Interviewer: The target is a VOC family protein from Eubacteriales, or possibly one domain of it.

Target sequence: MKAVPYISFGGNCEEAVTFYQSVIGGTLRSVKFSEMPEGEGMAVSDNWKDKIMHSAITFEDGNAIYFGDTWEGYPIQGDNYSAIHLVVDNEQDVYDFVDKLSVGGEVTMPADKTFWGSVYGSLTDKYGISWGIEFELK

Starting minibinder: GDAELEAEVLEEMNEVDPEHVFVLGMARILYQMARFLRNDRYGETMRAILELVKEFLKNPDMSNEEIFDKAQKIYALMQ

Designer: Every structure here, and every verdict on whether binding improves, weakens or holds, is computed rather than measured.

Interviewer: The first step puts G43E in the binder's third helix and Y75F in its fourth. What happens?

Designer: The pair is predicted to be tolerated, with no real gain, so the starting design remains the template. Position 43 has no steady target contact either way. Phe75 rests against the target's Gly41 and Met42 just as tyrosine does, which suggests the hydroxyl is dispensable.

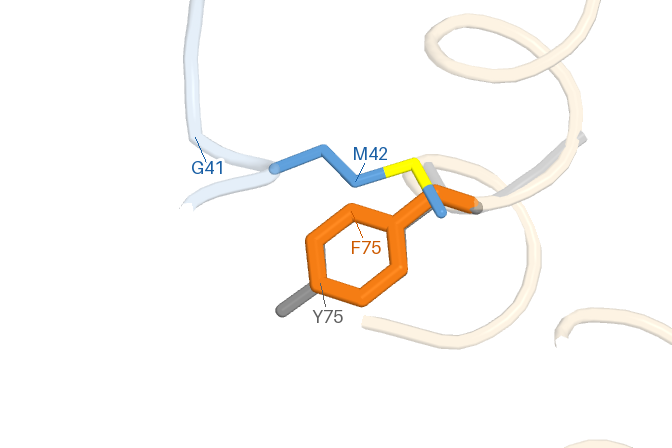
Y75F beside target Gly41 and Met42, with the old side chain in gray, the new one in orange and target residues in blue. The close-ups each come from a single predicted structure, whose polar contacts are dashed; a bond that most other predictions lack is treated as absent in the text.

Interviewer: What about I29Q, in the second helix?

Designer: It ranks better and becomes the template. Isoleucine touches the target's Phe33 and Trp71. Glutamine keeps both, reaches Met53, and hydrogen-bonds to the backbone of Met53, Asp69 and Trp71. Its amide probably satisfies backbone groups that a hydrocarbon side chain cannot. Elsewhere, binder Gln72 gains contact with target Met42, while binder Gln32 eases away from Gln77.

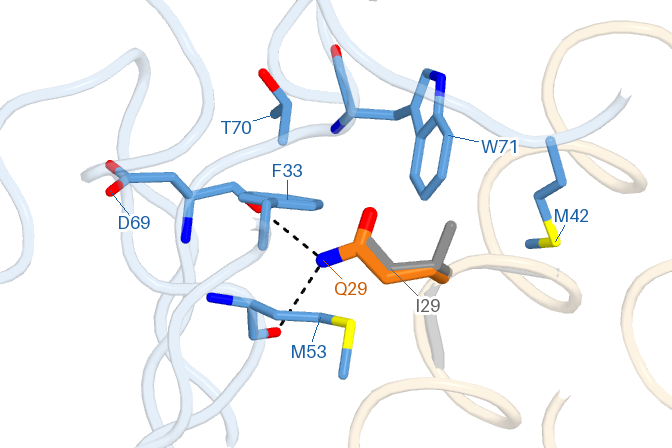
I29Q among target Phe33, Met53, Asp69 and Trp71.

Interviewer: How do V21Q and G25W fare in that same helix?

Designer: They rank far worse, and the binder can no longer be placed reliably. In the template, Val21 sits against the target's Arg29, Val31 and His54, while Gly25 only grazes Met53 and His54. Tryptophan may be too bulky for the space glycine occupies, but the change at 21 could also be responsible.

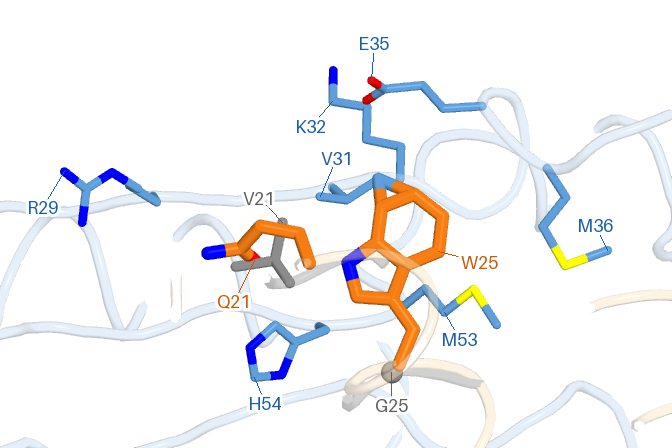
V21Q and G25W near target Arg29, Val31, Met53 and His54.

Interviewer: And L37R, further along the second helix?

Designer: That is predicted to be neutral, so the template stays. Leucine only brushes the target's Tyr74, whereas arginine lies against it and forms a hydrogen bond. Binder Gln72 also bonds to the backbone of target Glu40. These additions bring no clear benefit, and the contacts don't say why.

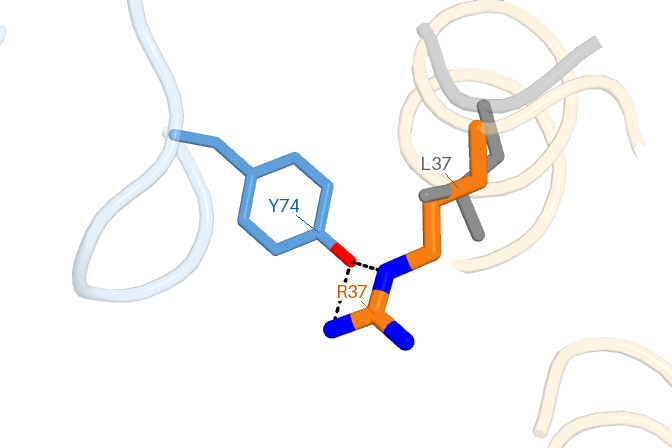
L37R next to target Tyr74.

Interviewer: The next step combines P18V, in the loop before the second helix, with Q29V.

Designer: The design ranks worse. Val18 keeps proline's contacts with the target's Thr58 and Tyr66. Val29 still touches target Phe33 and Trp71, but loses Met53 and the backbone hydrogen bonds. That loss is the likely cause, although replacing the rigid proline may matter too, and binder Asn14 and Glu19 also lose some contact.

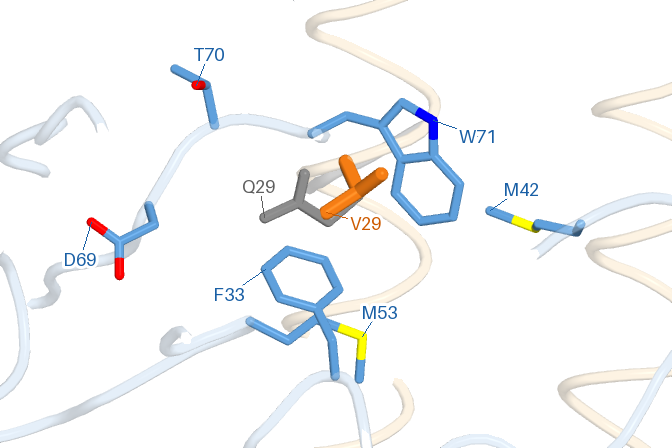
Q29V with target Phe33, Met53, Asp69 and Trp71.

Interviewer: What comes of V21P with L37K?

Designer: Together they are predicted to be damaging. Pro21 keeps the target's Arg29 and Val31 but loses His54, and binder Glu19 slips off Arg29. Lys37 gains closer contact with target Tyr74. Since arginine is tolerated at 37, I suspect the proline, which may reshape this end of the helix.

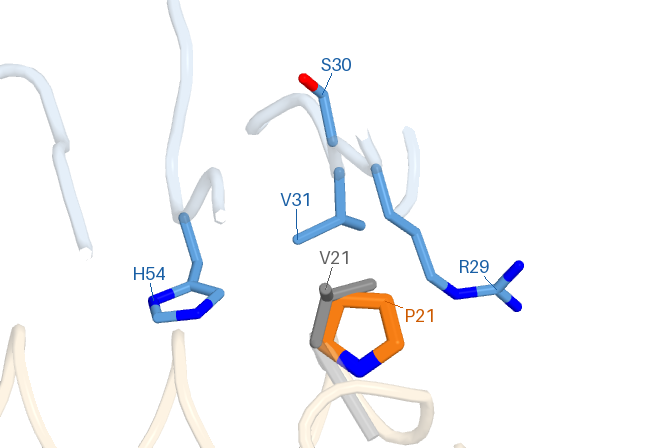
V21P beside target Arg29, Val31 and His54.

Interviewer: Now L30A in the second helix and F68I in the fourth?

Designer: The ranking is far worse, with no trustworthy model of the complex. In the template, Leu30 meets the target's Met42, and Phe68 covers Met36, Pro37, Gly39 and Met42 in the same loop. Shrinking both plausibly removes the greasy surface on which that loop settles.

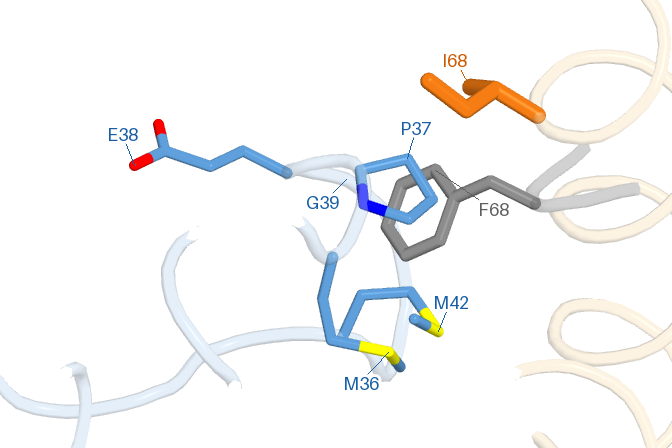
F68I by target Met36, Pro37, Gly39 and Met42.

Interviewer: And L30F with F68L, swapping those two residues?

Designer: This is predicted to be severely damaging. Phe30 touches the target's Met42 and Trp71, but Leu68 retains only Pro37, and binder Phe22 loses Met36 and Pro37. New contacts elsewhere, including a hydrogen bond from binder Gln32 to target Ser8, don't compensate. The composition is unchanged, so where the ring sits appears to matter.

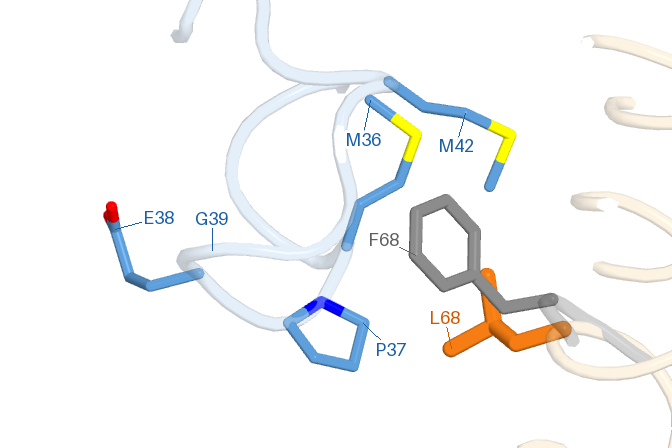
F68L alongside target Met36, Pro37, Gly39 and Met42.

Interviewer: What of L24A in the second helix, plus E65D in the fourth?

Designer: They rank worse. Leu24 spans the target's His54 and Tyr66, whereas alanine reaches only His54. Position 65 hardly meets target Pro37 with either acid. The lost contact with the tyrosine ring is the more likely explanation, though neither mutation is seen alone.

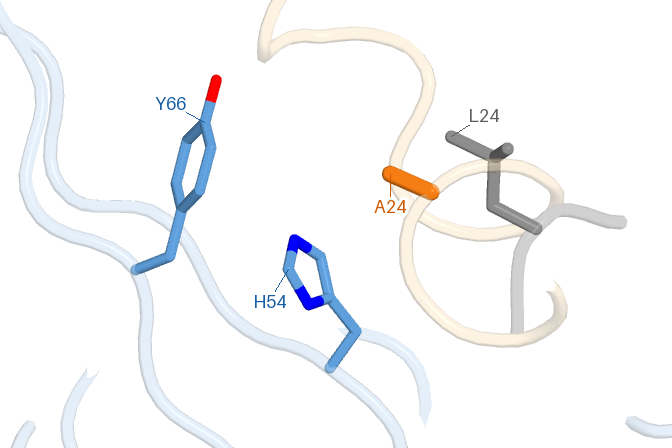
L24A with target His54 and Tyr66.

Interviewer: How about E19D, in the loop before the second helix, and Q32E, within that helix?

Designer: This step is predicted to be advantageous, and both mutations enter the template. Gln32 only skims the target's Tyr6, Ser8 and Gln77, while Glu32 makes a hydrogen bond with Gln77 through backbone. Binder Gln72 bonds to the backbone of target Glu40. The shorter Asp19 has less contact with target Arg29 than glutamate does. The new bonds may help, but the credit belongs to the pair.

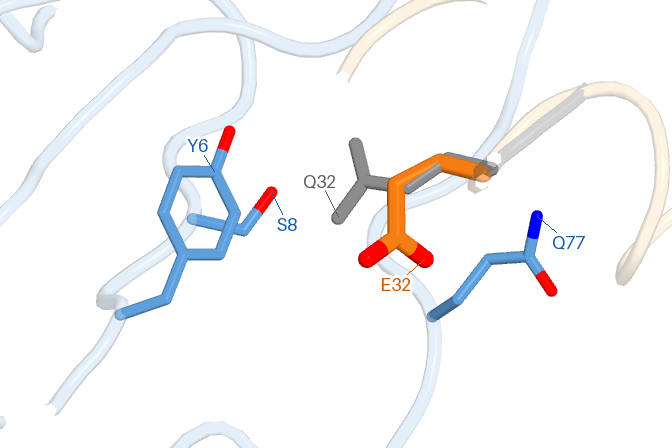
Q32E near target Tyr6, Ser8 and Gln77.

Interviewer: Next come F22H in the second helix and Q72N in the fourth.

Designer: The result ranks far worse. Phe22 nestles against the target's Met36, Pro37 and Met53. Histidine trades these for Val31 and a hydrogen bond to Glu35. Asn72 keeps target Met42 but loses the Glu40 bond, and binder Leu30 and Phe68 both lose Met42. A polar ring probably suits this methionine-rich patch poorly, though the shorter side chain at 72 may contribute.

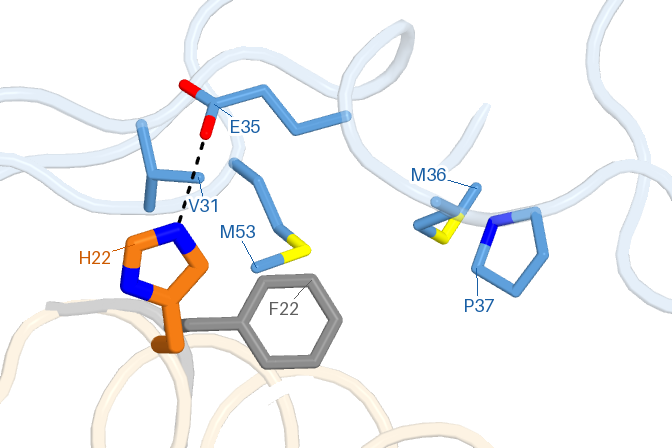
F22H among target Val31, Glu35, Met36, Pro37 and Met53.

Interviewer: What does L30Y do alongside F68L?

Designer: Heavy damage is predicted, and no dependable bound arrangement emerges. Again the binder gives up Leu30 at the target's Met42 and the Phe68 ring across Met36 to Met42. Smaller, larger and more polar replacements at 30 have all come with a change at 68, so the two effects can't be separated.

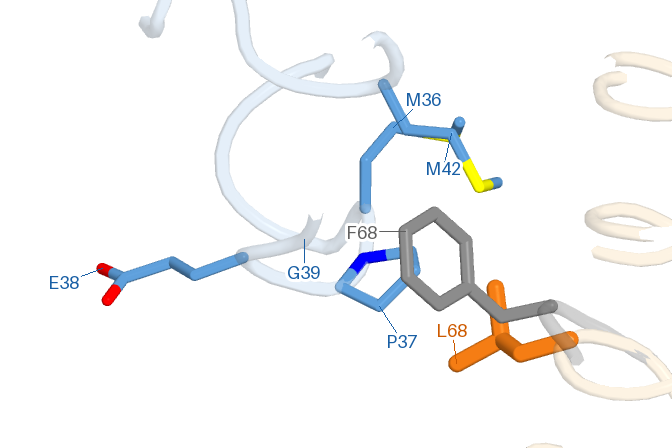
F68L against the target loop containing Met36, Pro37 and Met42.

Interviewer: And R35K, in the second helix?

Designer: It is tolerated in the predictions, leaving the template as it is. Arginine has only a glancing contact with the target's Gln77, and lysine has no steady partner. The charge is preserved, and there seems little contact to lose.

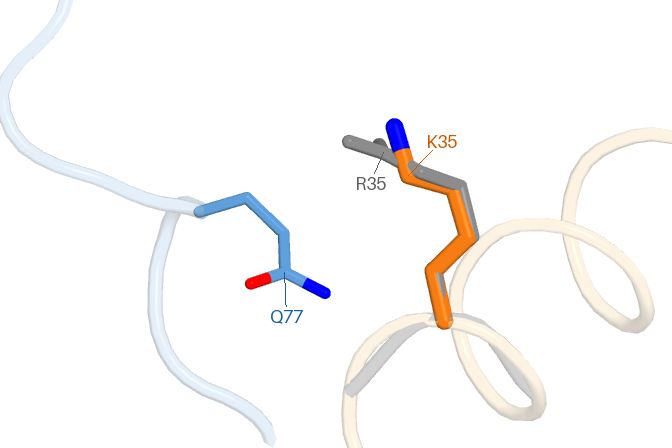
R35K near target Gln77.

Interviewer: What happens with R28F and E32Q, both in that helix?

Designer: That combination ranks worse. Phe28 keeps arginine's contact with the target's Tyr6 and adds His54 and Tyr66. However, Gln32 gives up the hydrogen bond with Gln77, and binder Asn14 loses target Val4. This fits a benefit from Glu32, but the phenylalanine could be unfavorable despite touching more.

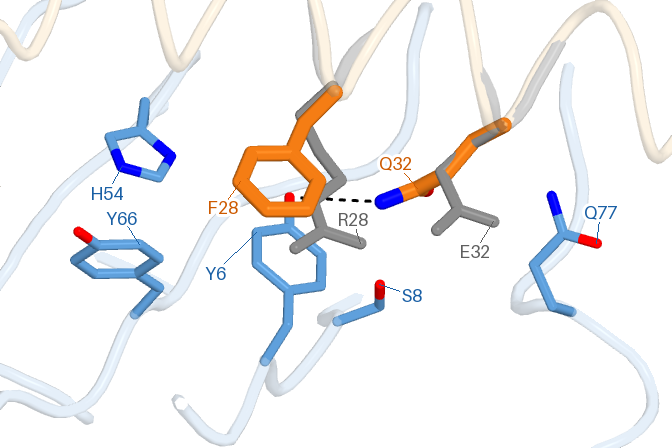
R28F and E32Q with target Tyr6, His54, Tyr66 and Gln77.

Interviewer: Take N14K, in the first helix, together with Q29Y.

Designer: It ranks far worse, and the docking is too uncertain to read. In the template, Asn14 touches the target's Lys2 and Val4 and bonds to the Lys2 backbone. Lysine would put like charges together there. Tyrosine at 29 is unlikely to reproduce glutamine's backbone bonds and may crowd the site. Either could explain the drop.

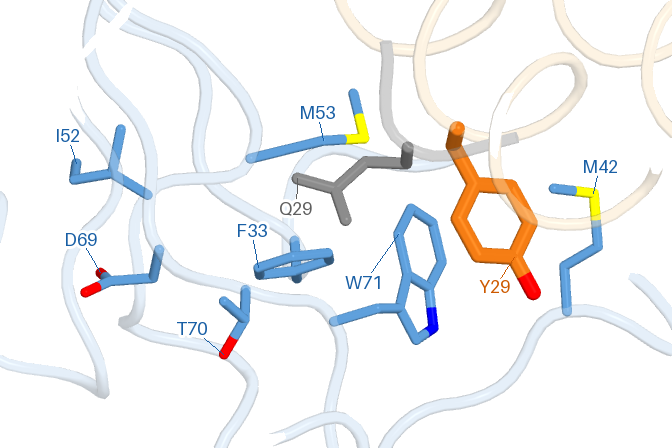
Q29Y amid target Phe33, Met53, Asp69 and Trp71.

Interviewer: And Q29P by itself?

Designer: Proline is predicted to be very damaging. It touches only the target's Trp71, losing Phe33, Met53 and the hydrogen bonds, while the neighboring binder Leu30 loses target Met42. Proline has no side-chain amide and tends to kink helices, so both bonding and shape probably suffer.

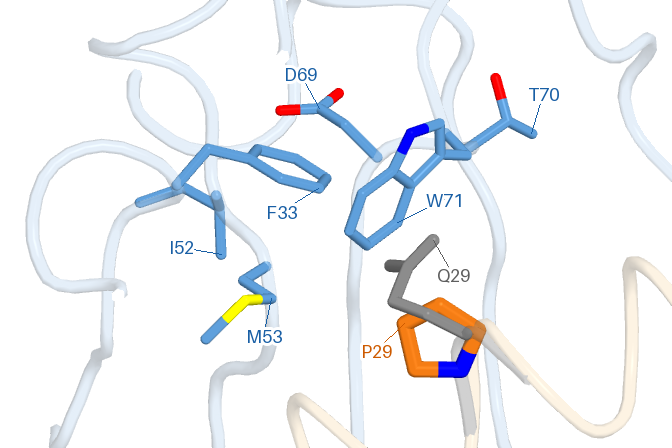
Q29P beside target Phe33, Met53, Asp69 and Trp71.

Interviewer: How does the binder respond to N14D with R35A?

Designer: It ranks better, and both are carried forward. Asp14 keeps the target's Lys2 and Val4, adds Ala3, and hydrogen-bonds to the backbone of Val4 instead of Lys2. A carboxylate accepts backbone hydrogen bonds well and may welcome the nearby lysine. Ala35, like arginine, only grazes target Gln77. The contacts point to Asp14, but alanine's liking for helices or the removed charge could also help.

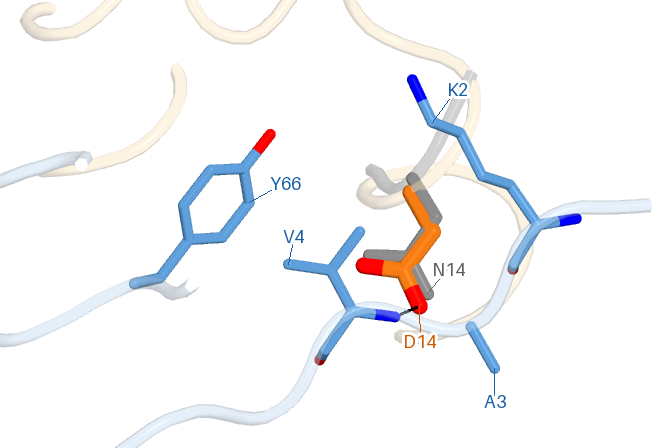
N14D next to target Lys2, Ala3 and Val4.

Interviewer: Which design is best overall?

Designer: This last template, which carries N14D, E19D, I29Q, Q32E and R35A. It ranks far better than the start, and its interface is predicted with confidence. In this model, Asp19 forms a salt bridge with the target's Arg29, while Glu32 no longer shows its bond with Gln77, so that contact is uncertain.

Final sequence: GDAELEAEVLEEMDEVDPDHVFVLGMARQLYEMAAFLRNDRYGETMRAILELVKEFLKNPDMSNEEIFDKAQKIYALMQ

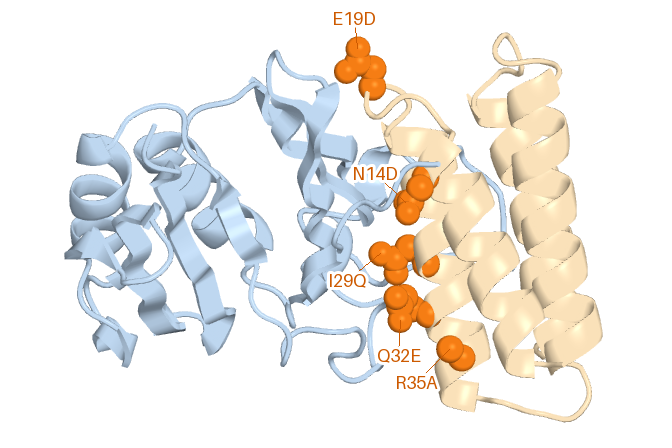
The whole final complex, with the target in pale blue, the binder in pale orange and side chains that differ from the start as orange spheres.

Interviewer: So what does this target want from a binder?

Designer: The predictions favor a largely hydrophobic second helix with a precisely placed polar side chain. That is Gln29, bonding to the backbone of the target's Met53, Asp69 and Trp71, and it is the only gain isolated by a single mutation.

Around it, they favor keeping binder Phe22, Leu30 and Phe68 against the target's methionine-rich loop, with Val21 and Leu24 on the strands bearing His54 and Tyr66. That evidence comes from paired mutations. Binder Met26 also meets the methionines, and Met33 and Phe36 meet target Tyr74, though these are never varied.

At the edges, designs with acids at binder positions 14, 19 and 32 rank better, while 35, 37, 43 and 75 accept the substitutions tried. The predictions argue against proline at 29 and, less directly, against proline at 21, bulk at 25, a polar ring at 22, lysine at 14 and a smaller side chain at 24 or 68. Extra contacts alone do not guarantee better predicted binding.